Design review of a minibinder against a GYD domain-containing protein

The target was a GYD domain-containing protein from unclassified Candidatus Bathyarchaeota.

Target sequence: MLFLALLKVSASRAGDLPSFLKRIKSVTPPSNVKVHQVYFLFGQYDGAVIFDAPDLPSAKDFIVRISIPAVYKIEALPAIPVEEL

Starting binder sequence: SRKTIVRRLIRDLRSLIAQIQLLIATGGVVSPDPNNDIMSQSVLDNVESFIEGLLEDNKDTEFADEIKDVLKKYRKARRRYEKARAEALAAQ

Predicted starting complex, target first:
Amino acid sequence: MLFLALLKVSASRAGDLPSFLKRIKSVTPPSNVKVHQVYFLFGQYDGAVIFDAPDLPSAKDFIVRISIPAVYKIEALPAIPVEEL
Amino acid sequence: SRKTIVRRLIRDLRSLIAQIQLLIATGGVVSPDPNNDIMSQSVLDNVESFIEGLLEDNKDTEFADEIKDVLKKYRKARRRYEKARAEALAAQ
Repeated sequence: MLFLALLKVSASRAGDLPSFLKRIKSVTPPSNVKVHQVYFLFGQYDGAVIFDAPDLPSAKDFIVRISIPAVYKIEALPAIPVEEL
Repeated sequence: SRKTIVRRLIRDLRSLIAQIQLLIATGGVVSPDPNNDIMSQSVLDNVESFIEGLLEDNKDTEFADEIKDVLKKYRKARRRYEKARAEALAAQ
């Protein structure tokens, strides 16, 4: 199952965000998760992560693992590629 | 083919319903960090609207009854999820 994680960072930690996003892209994810793309964004959201997980509990566990409490707000959106519609 | 796409969507939606039930069963209706969300109100609403649109697009096809059943089961799973989340938040 494909997910789009949208990320907002607190203003006090905005300087850490590029390094944090690079780390998400570069480190080995949990065994059942595959990270496809990581973006730094200019707009309402500050970052995006495109990933696969086998189920909702696995996706939730990944989001919890990559979050830093009180620093990043992360919403994971289940996603269907337009080619599959 | 269009029929192949609709069959795949029905299968995937049934899998999503089962995954919502699994999330309830594993206690995953609340996060240790309130800033993390996987089944937000927006996600729940948009999935329901997607199934409703799928039914409307297929109301005159062989898939109509299956999609109606998917919508009924989704609504039931959603109510159970929202109830479980509300109960878990109230216990905090």

Nothing here was measured experimentally; all structures and binding effects are computational predictions.

1. Putting isoleucine 38 to methionine and serine 40 to histidine into the starting binder, the first parent sequence, lowered predicted affinity. In the binder's loop, Ile38 had nestled among the target's Leu56, Ala59, Lys60 and Ala76, while Ser40 had hydrogen-bonded to the target's Glu75. The variant had no reliable bound structure, and the effects of losing the branched side chain and the small hydroxyl could not be separated.

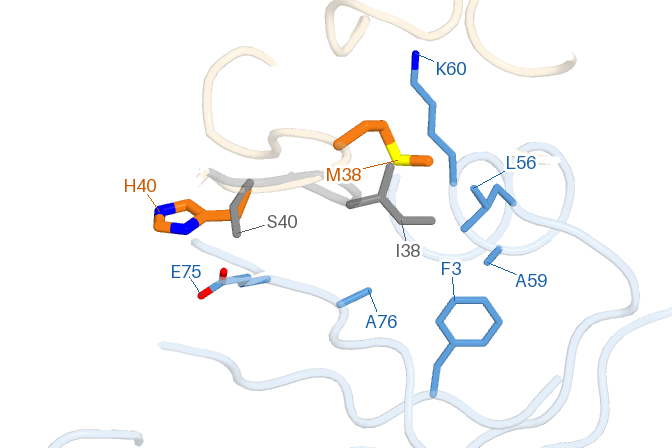
Isoleucine 38 to methionine and serine 40 to histidine, overlaid on the parent's pose near target Leu56, Lys60, Glu75 and Ala76, with old side chains gray, new ones orange and target residues blue. These views use one predicted model apiece and draw its polar contacts as dashes; the text counts only contacts that most of the models share.

2. Relative to the parent sequence, the variant with isoleucine 20 to tryptophan was predicted to bind worse. Ile20, in the binder's first helix, had only grazed the target's Leu56. A large indole might have been hard to accommodate there, but the complex was too uncertain to show this.

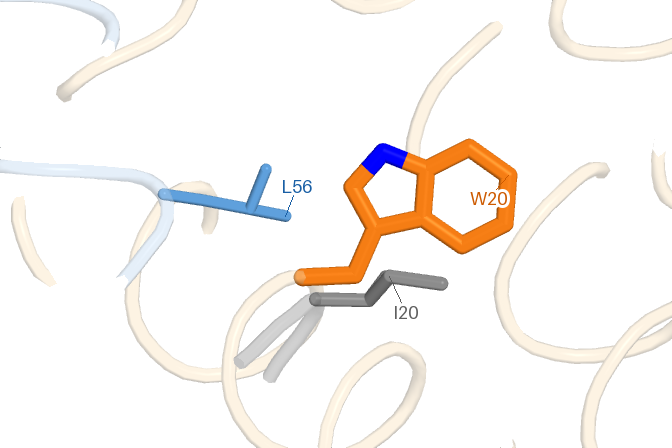
Isoleucine 20 to tryptophan, beside target Leu56.

3. Following isoleucine 38 to tryptophan, computed affinity decreased from that of the parent sequence. No dependable binding geometry emerged. Isoleucine had touched four target residues from this loop position, which suggested a space too confined for a rigid double ring.

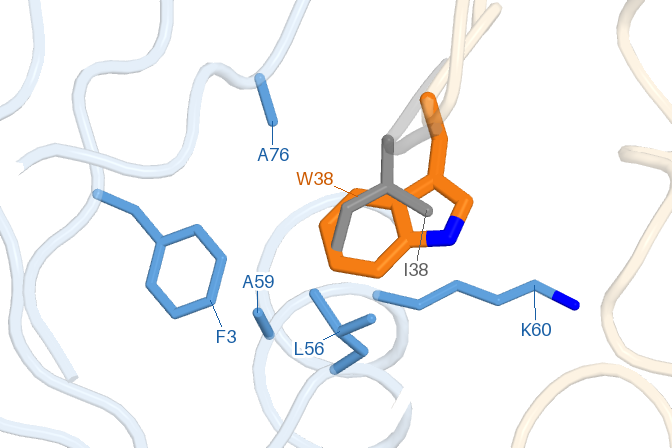
Isoleucine 38 to tryptophan, with target Phe3, Leu56, Ala59, Lys60 and Ala76.

4. The replacement of methionine 39 to tryptophan made the design a looser predicted binder than the parent sequence. Met39, in the loop, had lain against the target's Leu56. The variant could not be placed with confidence; perhaps the indole could not follow that surface as a slimmer aliphatic chain could.

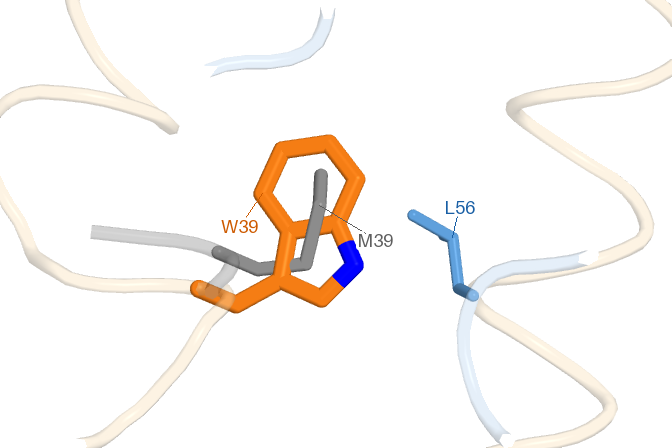
Methionine 39 to tryptophan, beside target Leu56.

5. When glycine 28 to aspartate went into the binder, predicted affinity fell. The backbone of this loop glycine had hydrogen-bonded to the target's Lys60. Although aspartate can pair with lysine, no credible complex was obtained. The loop may have depended on backbone angles that glycine adopts most easily.

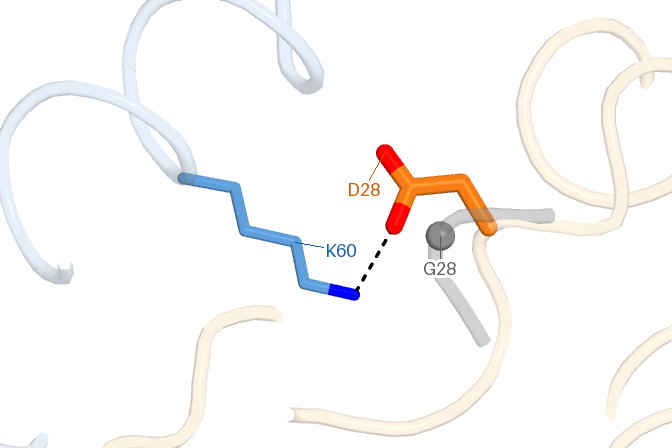
Glycine 28 to aspartate, beside target Lys60.

6. Compared with the parent sequence, the variant carrying glycine 28 to tyrosine and asparagine 35 to glutamine was expected to bind worse. The loop's Asn35 had rested on the target's Lys73 and shared a backbone hydrogen bond with its Ile74. The new arrangement was unresolved. Losing Gly28 again was a plausible cause, though the longer glutamine could also have contributed.

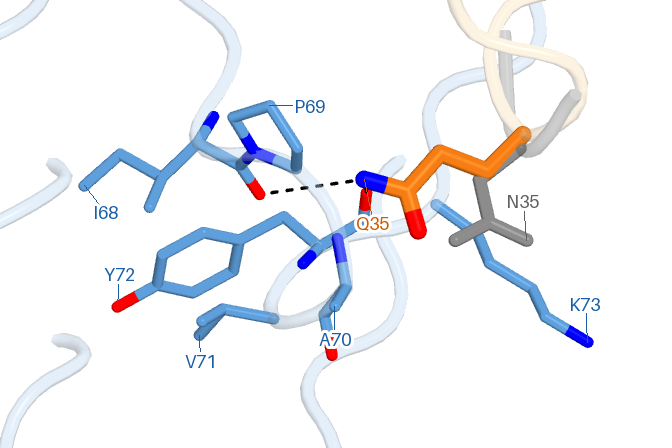
Asparagine 35 to glutamine, near target Pro69, Tyr72 and Lys73.

7. After leucine 16 to isoleucine and methionine 39 to valine, modelled affinity dropped below that of the parent sequence. Leu16, in the first helix, had brushed the target's Met1 and Leu56, and Met39 had also met Leu56. Both replacements kept a hydrophobic side chain but added branching next to the backbone. Without a trustworthy complex, the contacts offered no explanation.

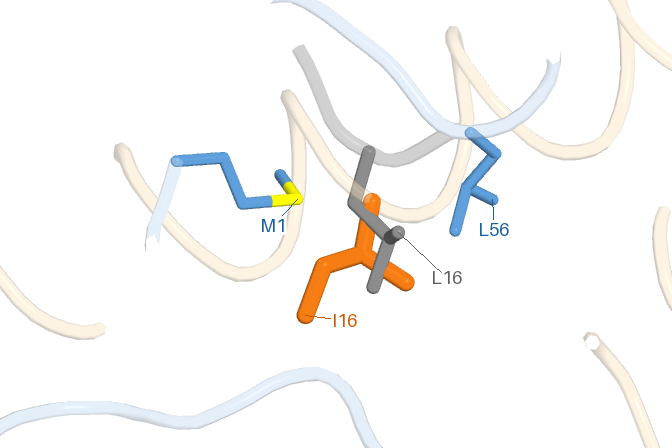
Leucine 16 to isoleucine, with target Met1 and Leu56.

8. Changing isoleucine 38 to tyrosine gave a looser predicted binder than the parent sequence. Isoleucine's contacts with the target's Leu56, Ala59, Lys60 and Ala76 gave way to an uncertain placement. Together with the tryptophan result, this suggested that the site between the target's helix and strand was poorly shaped for aromatic rings.

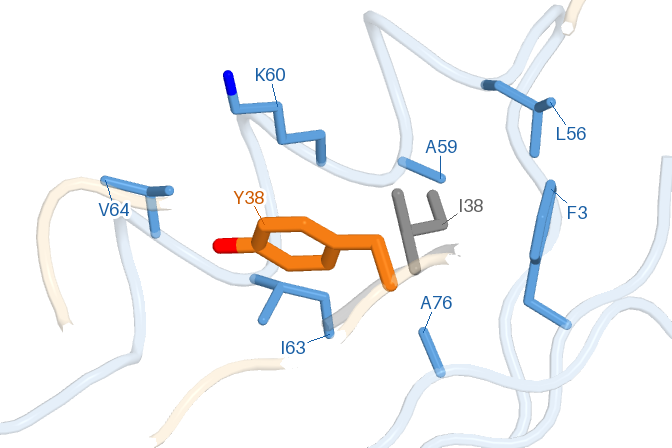
Isoleucine 38 to tyrosine, among target Phe3, Leu56, Ala59, Lys60, Ile63 and Ala76.

9. With methionine 39 to glutamine in the binder, computed affinity fell. Glutamine is about as long as methionine, but it would offer a polar amide to the target's nonpolar Leu56. That mismatch was a reasonable inference, although there was no convincing bound model to check it against.

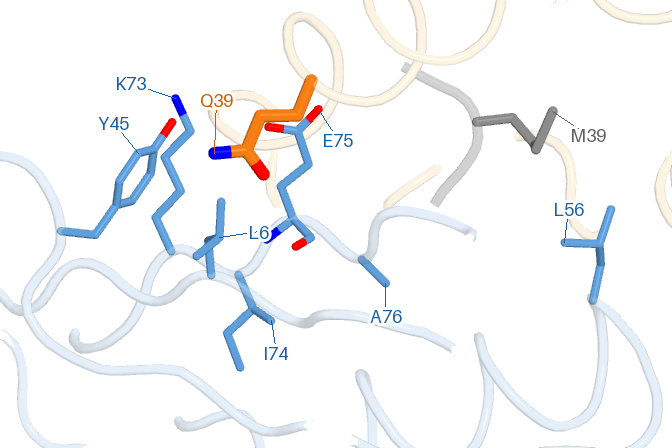
Methionine 39 to glutamine, overlaid on the parent's pose with target Leu56, Ile74, Glu75 and Ala76.

10. Against the parent sequence, the variant with isoleucine 5 to leucine and valine 43 to serine was predicted to bind worse. Ile5, in the first helix, had contacted the target's Leu85, and Val43, in the second, its Pro78. Serine would supply less nonpolar surface to the proline, but the binding mode was unclear and neither replacement was tried alone.

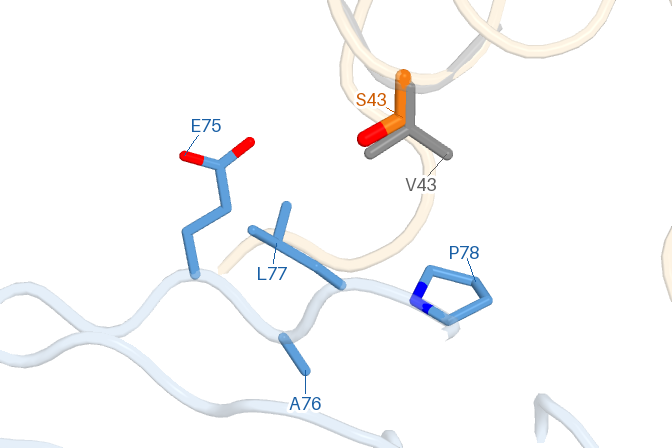
Valine 43 to serine, along target Glu75 through Pro78.

11. Following asparagine 35 to aspartate and isoleucine 38 to glutamine, expected affinity decreased relative to the parent sequence. Aspartate might have complemented the target's Lys73, which Asn35 had touched, whereas glutamine brought a polar group to the largely hydrophobic site of Ile38. The latter seemed the likelier liability, though no well-defined complex supported that reading.

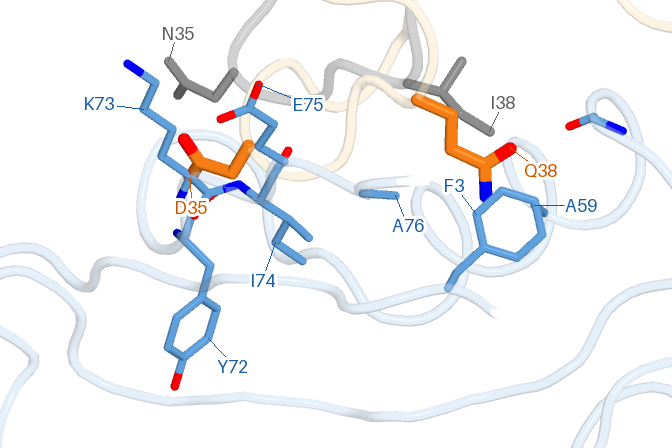
Asparagine 35 to aspartate and isoleucine 38 to glutamine, overlaid on the parent's pose near target Leu56, Ala59, Lys73 and Ala76.

12. Together, leucine 16 to phenylalanine and valine 43 to glutamate made a looser binder than the parent sequence in the predictions. One added bulk near the target's Met1 and Leu56, and the other put a charge where valine had met the target's Pro78. Either could have been costly, and the variant's position on the target remained in doubt.

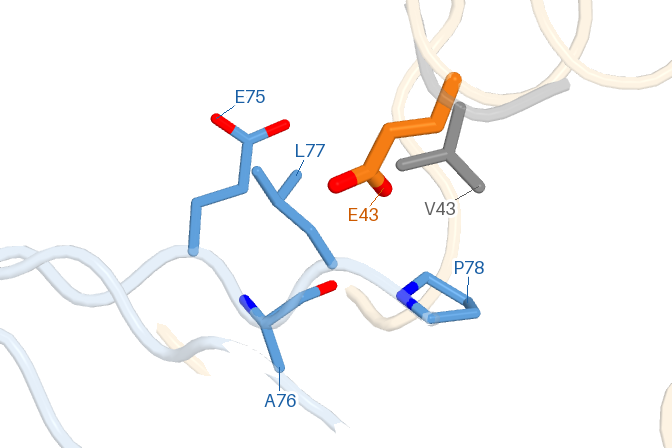
Valine 43 to glutamate, overlaid on the parent's pose along target Glu75 through Pro78.

13. When asparagine 36 to isoleucine and methionine 39 to isoleucine entered the binder's loop, predicted affinity roughly held. Asn36 had touched the target's Ile63 and hydrogen-bonded to its Ser67; Ile36 gave up that bond but lay against Ile63, Val64 and Ser67. Ile39 kept the contact with target Leu56. Elsewhere, the first helix gained packing, while binder Gly28 lost its bond to target Lys60 and binder Ile38 left Leu56. Gains and losses may have cancelled, and the starting design remained the parent sequence.

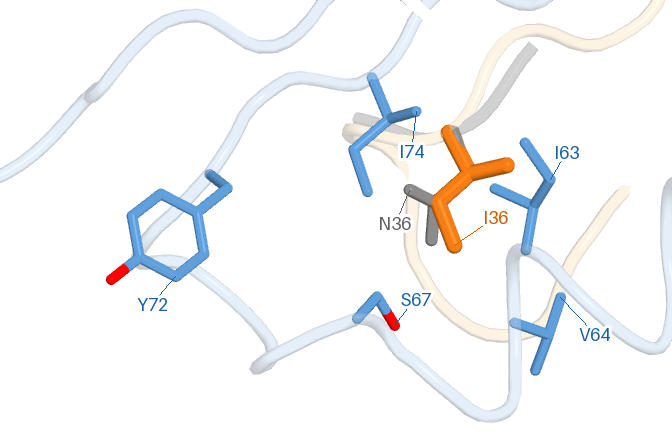
Asparagine 36 to isoleucine, with target Ile63, Val64 and Ser67.

14. Relative to the parent sequence, the variant with glutamine 19 to serine was predicted to bind far better. Like glutamine, this first-helix serine contacted the target's Asp55 and Leu56, but it added a hydrogen bond to the Leu56 backbone. The binder's Ile20 also settled against Leu56, and its Pro32 against target Val64. The short side chain probably allowed a closer fit while its hydroxyl anchored the helix. This variant became the parent sequence.

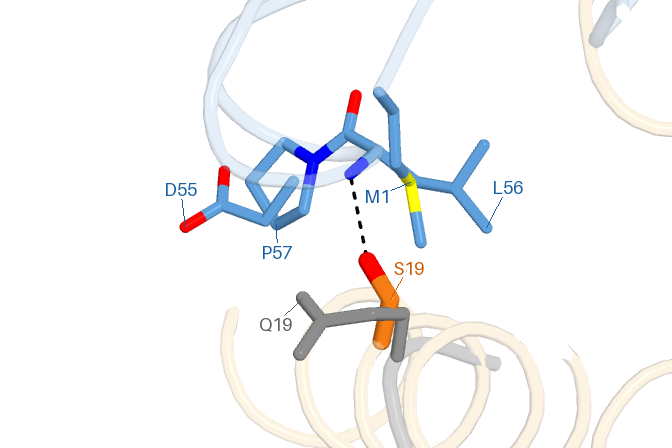
Glutamine 19 to serine, with target Met1, Asp55, Leu56 and Pro57.

15. After asparagine 36 to isoleucine and valine 43 to threonine, computed affinity increased over that of the parent sequence. Position 36 exchanged its hydrogen bond to the target's Ser67 for hydrophobic contact with Val64 as well as Ile63. Thr43, similar in shape to valine, stayed on target Pro78. Binder Asp37 gained contact with target Glu75, while the loop's Val30, Pro32 and Asp33 lost contacts. Better coverage of the target helix may have helped, but neither replacement was isolated. Both were carried forward.

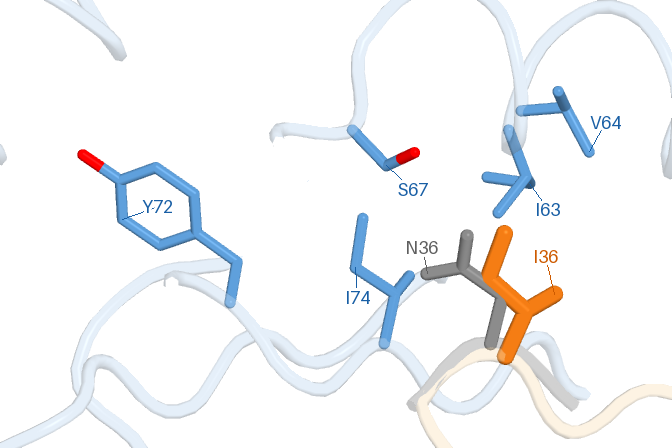
Asparagine 36 to isoleucine, near target Ile63, Val64, Ser67 and Ile74.

16. The replacement of aspartate 12 to tryptophan made a tighter predicted binder than the parent sequence. Asp12, in the first helix, had held a negative charge close to the target's Glu84. Tryptophan removed that charge and spread over the target's Pro78 and Ile80, so relief of repulsion and new packing may both have contributed. Among other shifts, binder Arg8 reached target Leu85 as binder Phe50 left it, and the loop's Val30 and Pro32 regained their contacts. Trp12 joined the parent sequence.

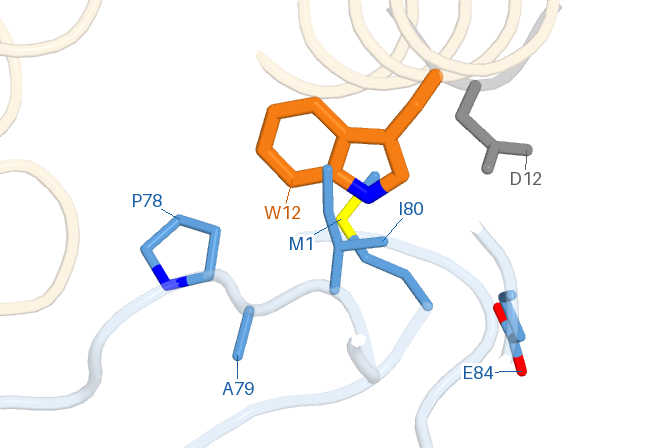
Aspartate 12 to tryptophan, with target Pro78, Ile80 and Glu84.

17. Introducing leucine 16 to phenylalanine and isoleucine 36 to tyrosine lowered modelled affinity. Phe16 kept leucine's contacts with the target's Met1 and Pro78 and added Leu56. Tyr36, however, met target Ile74 instead of Ile63, Val64 and Ser67, and binder Pro32 also parted from Val64. Uncovering that helical patch possibly outweighed the added contact, although Phe16 could not be cleared of blame. Neither replacement was kept.

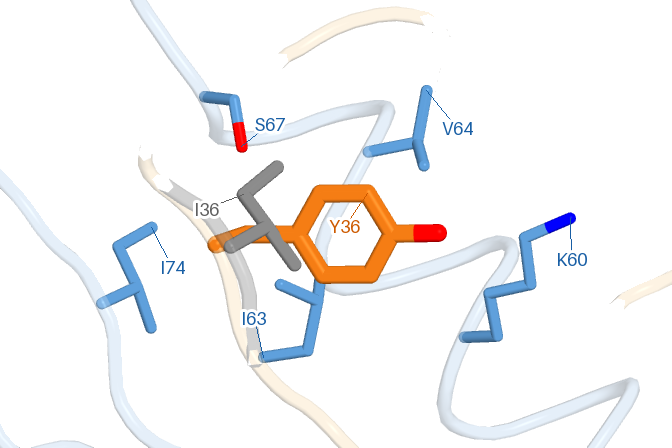
Isoleucine 36 to tyrosine, with target Ile63, Val64, Ser67 and Ile74.

18. Compared with the parent sequence, the variant with isoleucine 5 to tyrosine was expected to bind worse. Tyrosine still touched the target's Leu85 from the first helix, but the binder's Arg8 no longer did. The larger ring may have disturbed the packing around that leucine, and Ile5 was retained.

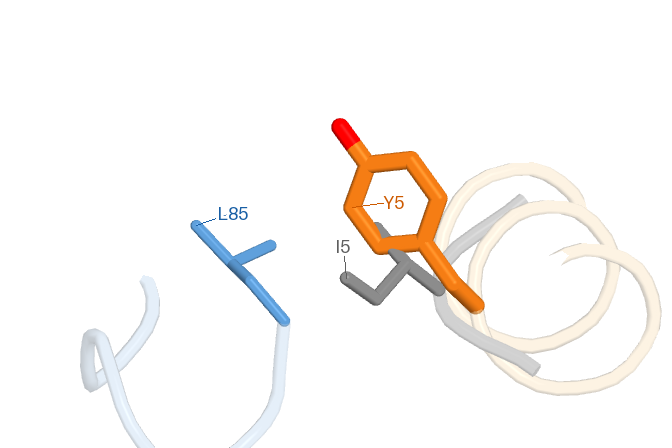
Isoleucine 5 to tyrosine, beside target Leu85.

19. Following leucine 9 to tryptophan, predicted affinity decreased sharply from that of the parent sequence. Both side chains met the target's Leu85 from the first helix, and again the binder's Arg8 lost its contact there. Crowding was plausible, but the contacts did not account for the size of the drop. Leu9 stayed.

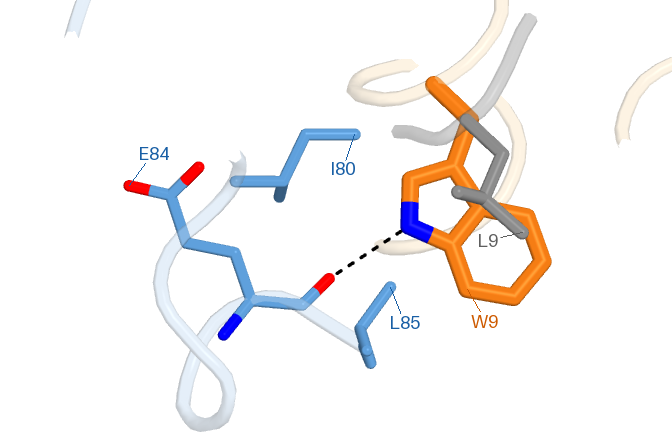
Leucine 9 to tryptophan, with target Ile80, Glu84 and Leu85.

The best design overall was variant 16, which combined aspartate 12 to tryptophan, glutamine 19 to serine, asparagine 36 to isoleucine and valine 43 to threonine. It was predicted to bind far better than the starting design, with a confidently modelled interface.

Final binder sequence: SRKTIVRRLIRWLRSLIASIQLLIATGGVVSPDPNIDIMSQSTLDNVESFIEGLLEDNKDTEFADEIKDVLKKYRKARRRYEKARAEALAAQ

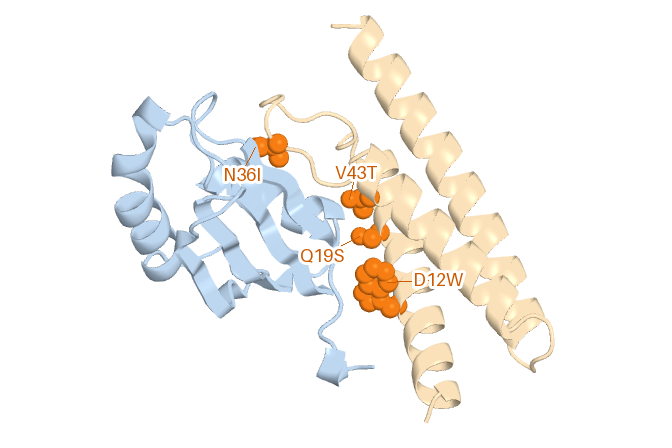
The whole final complex, with the target pale blue, the binder pale orange and side chains that differ from the start as orange spheres.

Along the binder's first helix, the predictions favored a small hydrogen-bonding serine at position 19, against the backbone of target Leu56, and tryptophan at 12, covering target Pro78 and Ile80. They preferred the aliphatic Ile5 and Leu9 around target Leu85, and Ile20 beside target Leu56, to the aromatics tried there. The binder's Leu16, Leu22 and Leu23 extended this hydrophobic face.

In the loop, the predictions favored glycine at 28, isoleucine at 38 and methionine at 39, where isoleucine was tolerated in one pairing. Ile36, facing target Ile63 and Val64, was favored in combination with the second helix's Thr43 on target Pro78. Backbone hydrogen bonds from binder Asn35 and Asp37 to the target strand at Ile74 and Ala76, and the bond from binder Ser40 to target Glu75, appeared in both the starting and final designs and seemed worth preserving.

The predictions argued against an acidic residue near target Glu84, glutamine in place of the loop's hydrophobic residues, and large rings at binder positions 5, 9, 20, 38 and 39. Added aromatic bulk was favored only at position 12, where it replaced an ill-matched charge and reached nonpolar target surface.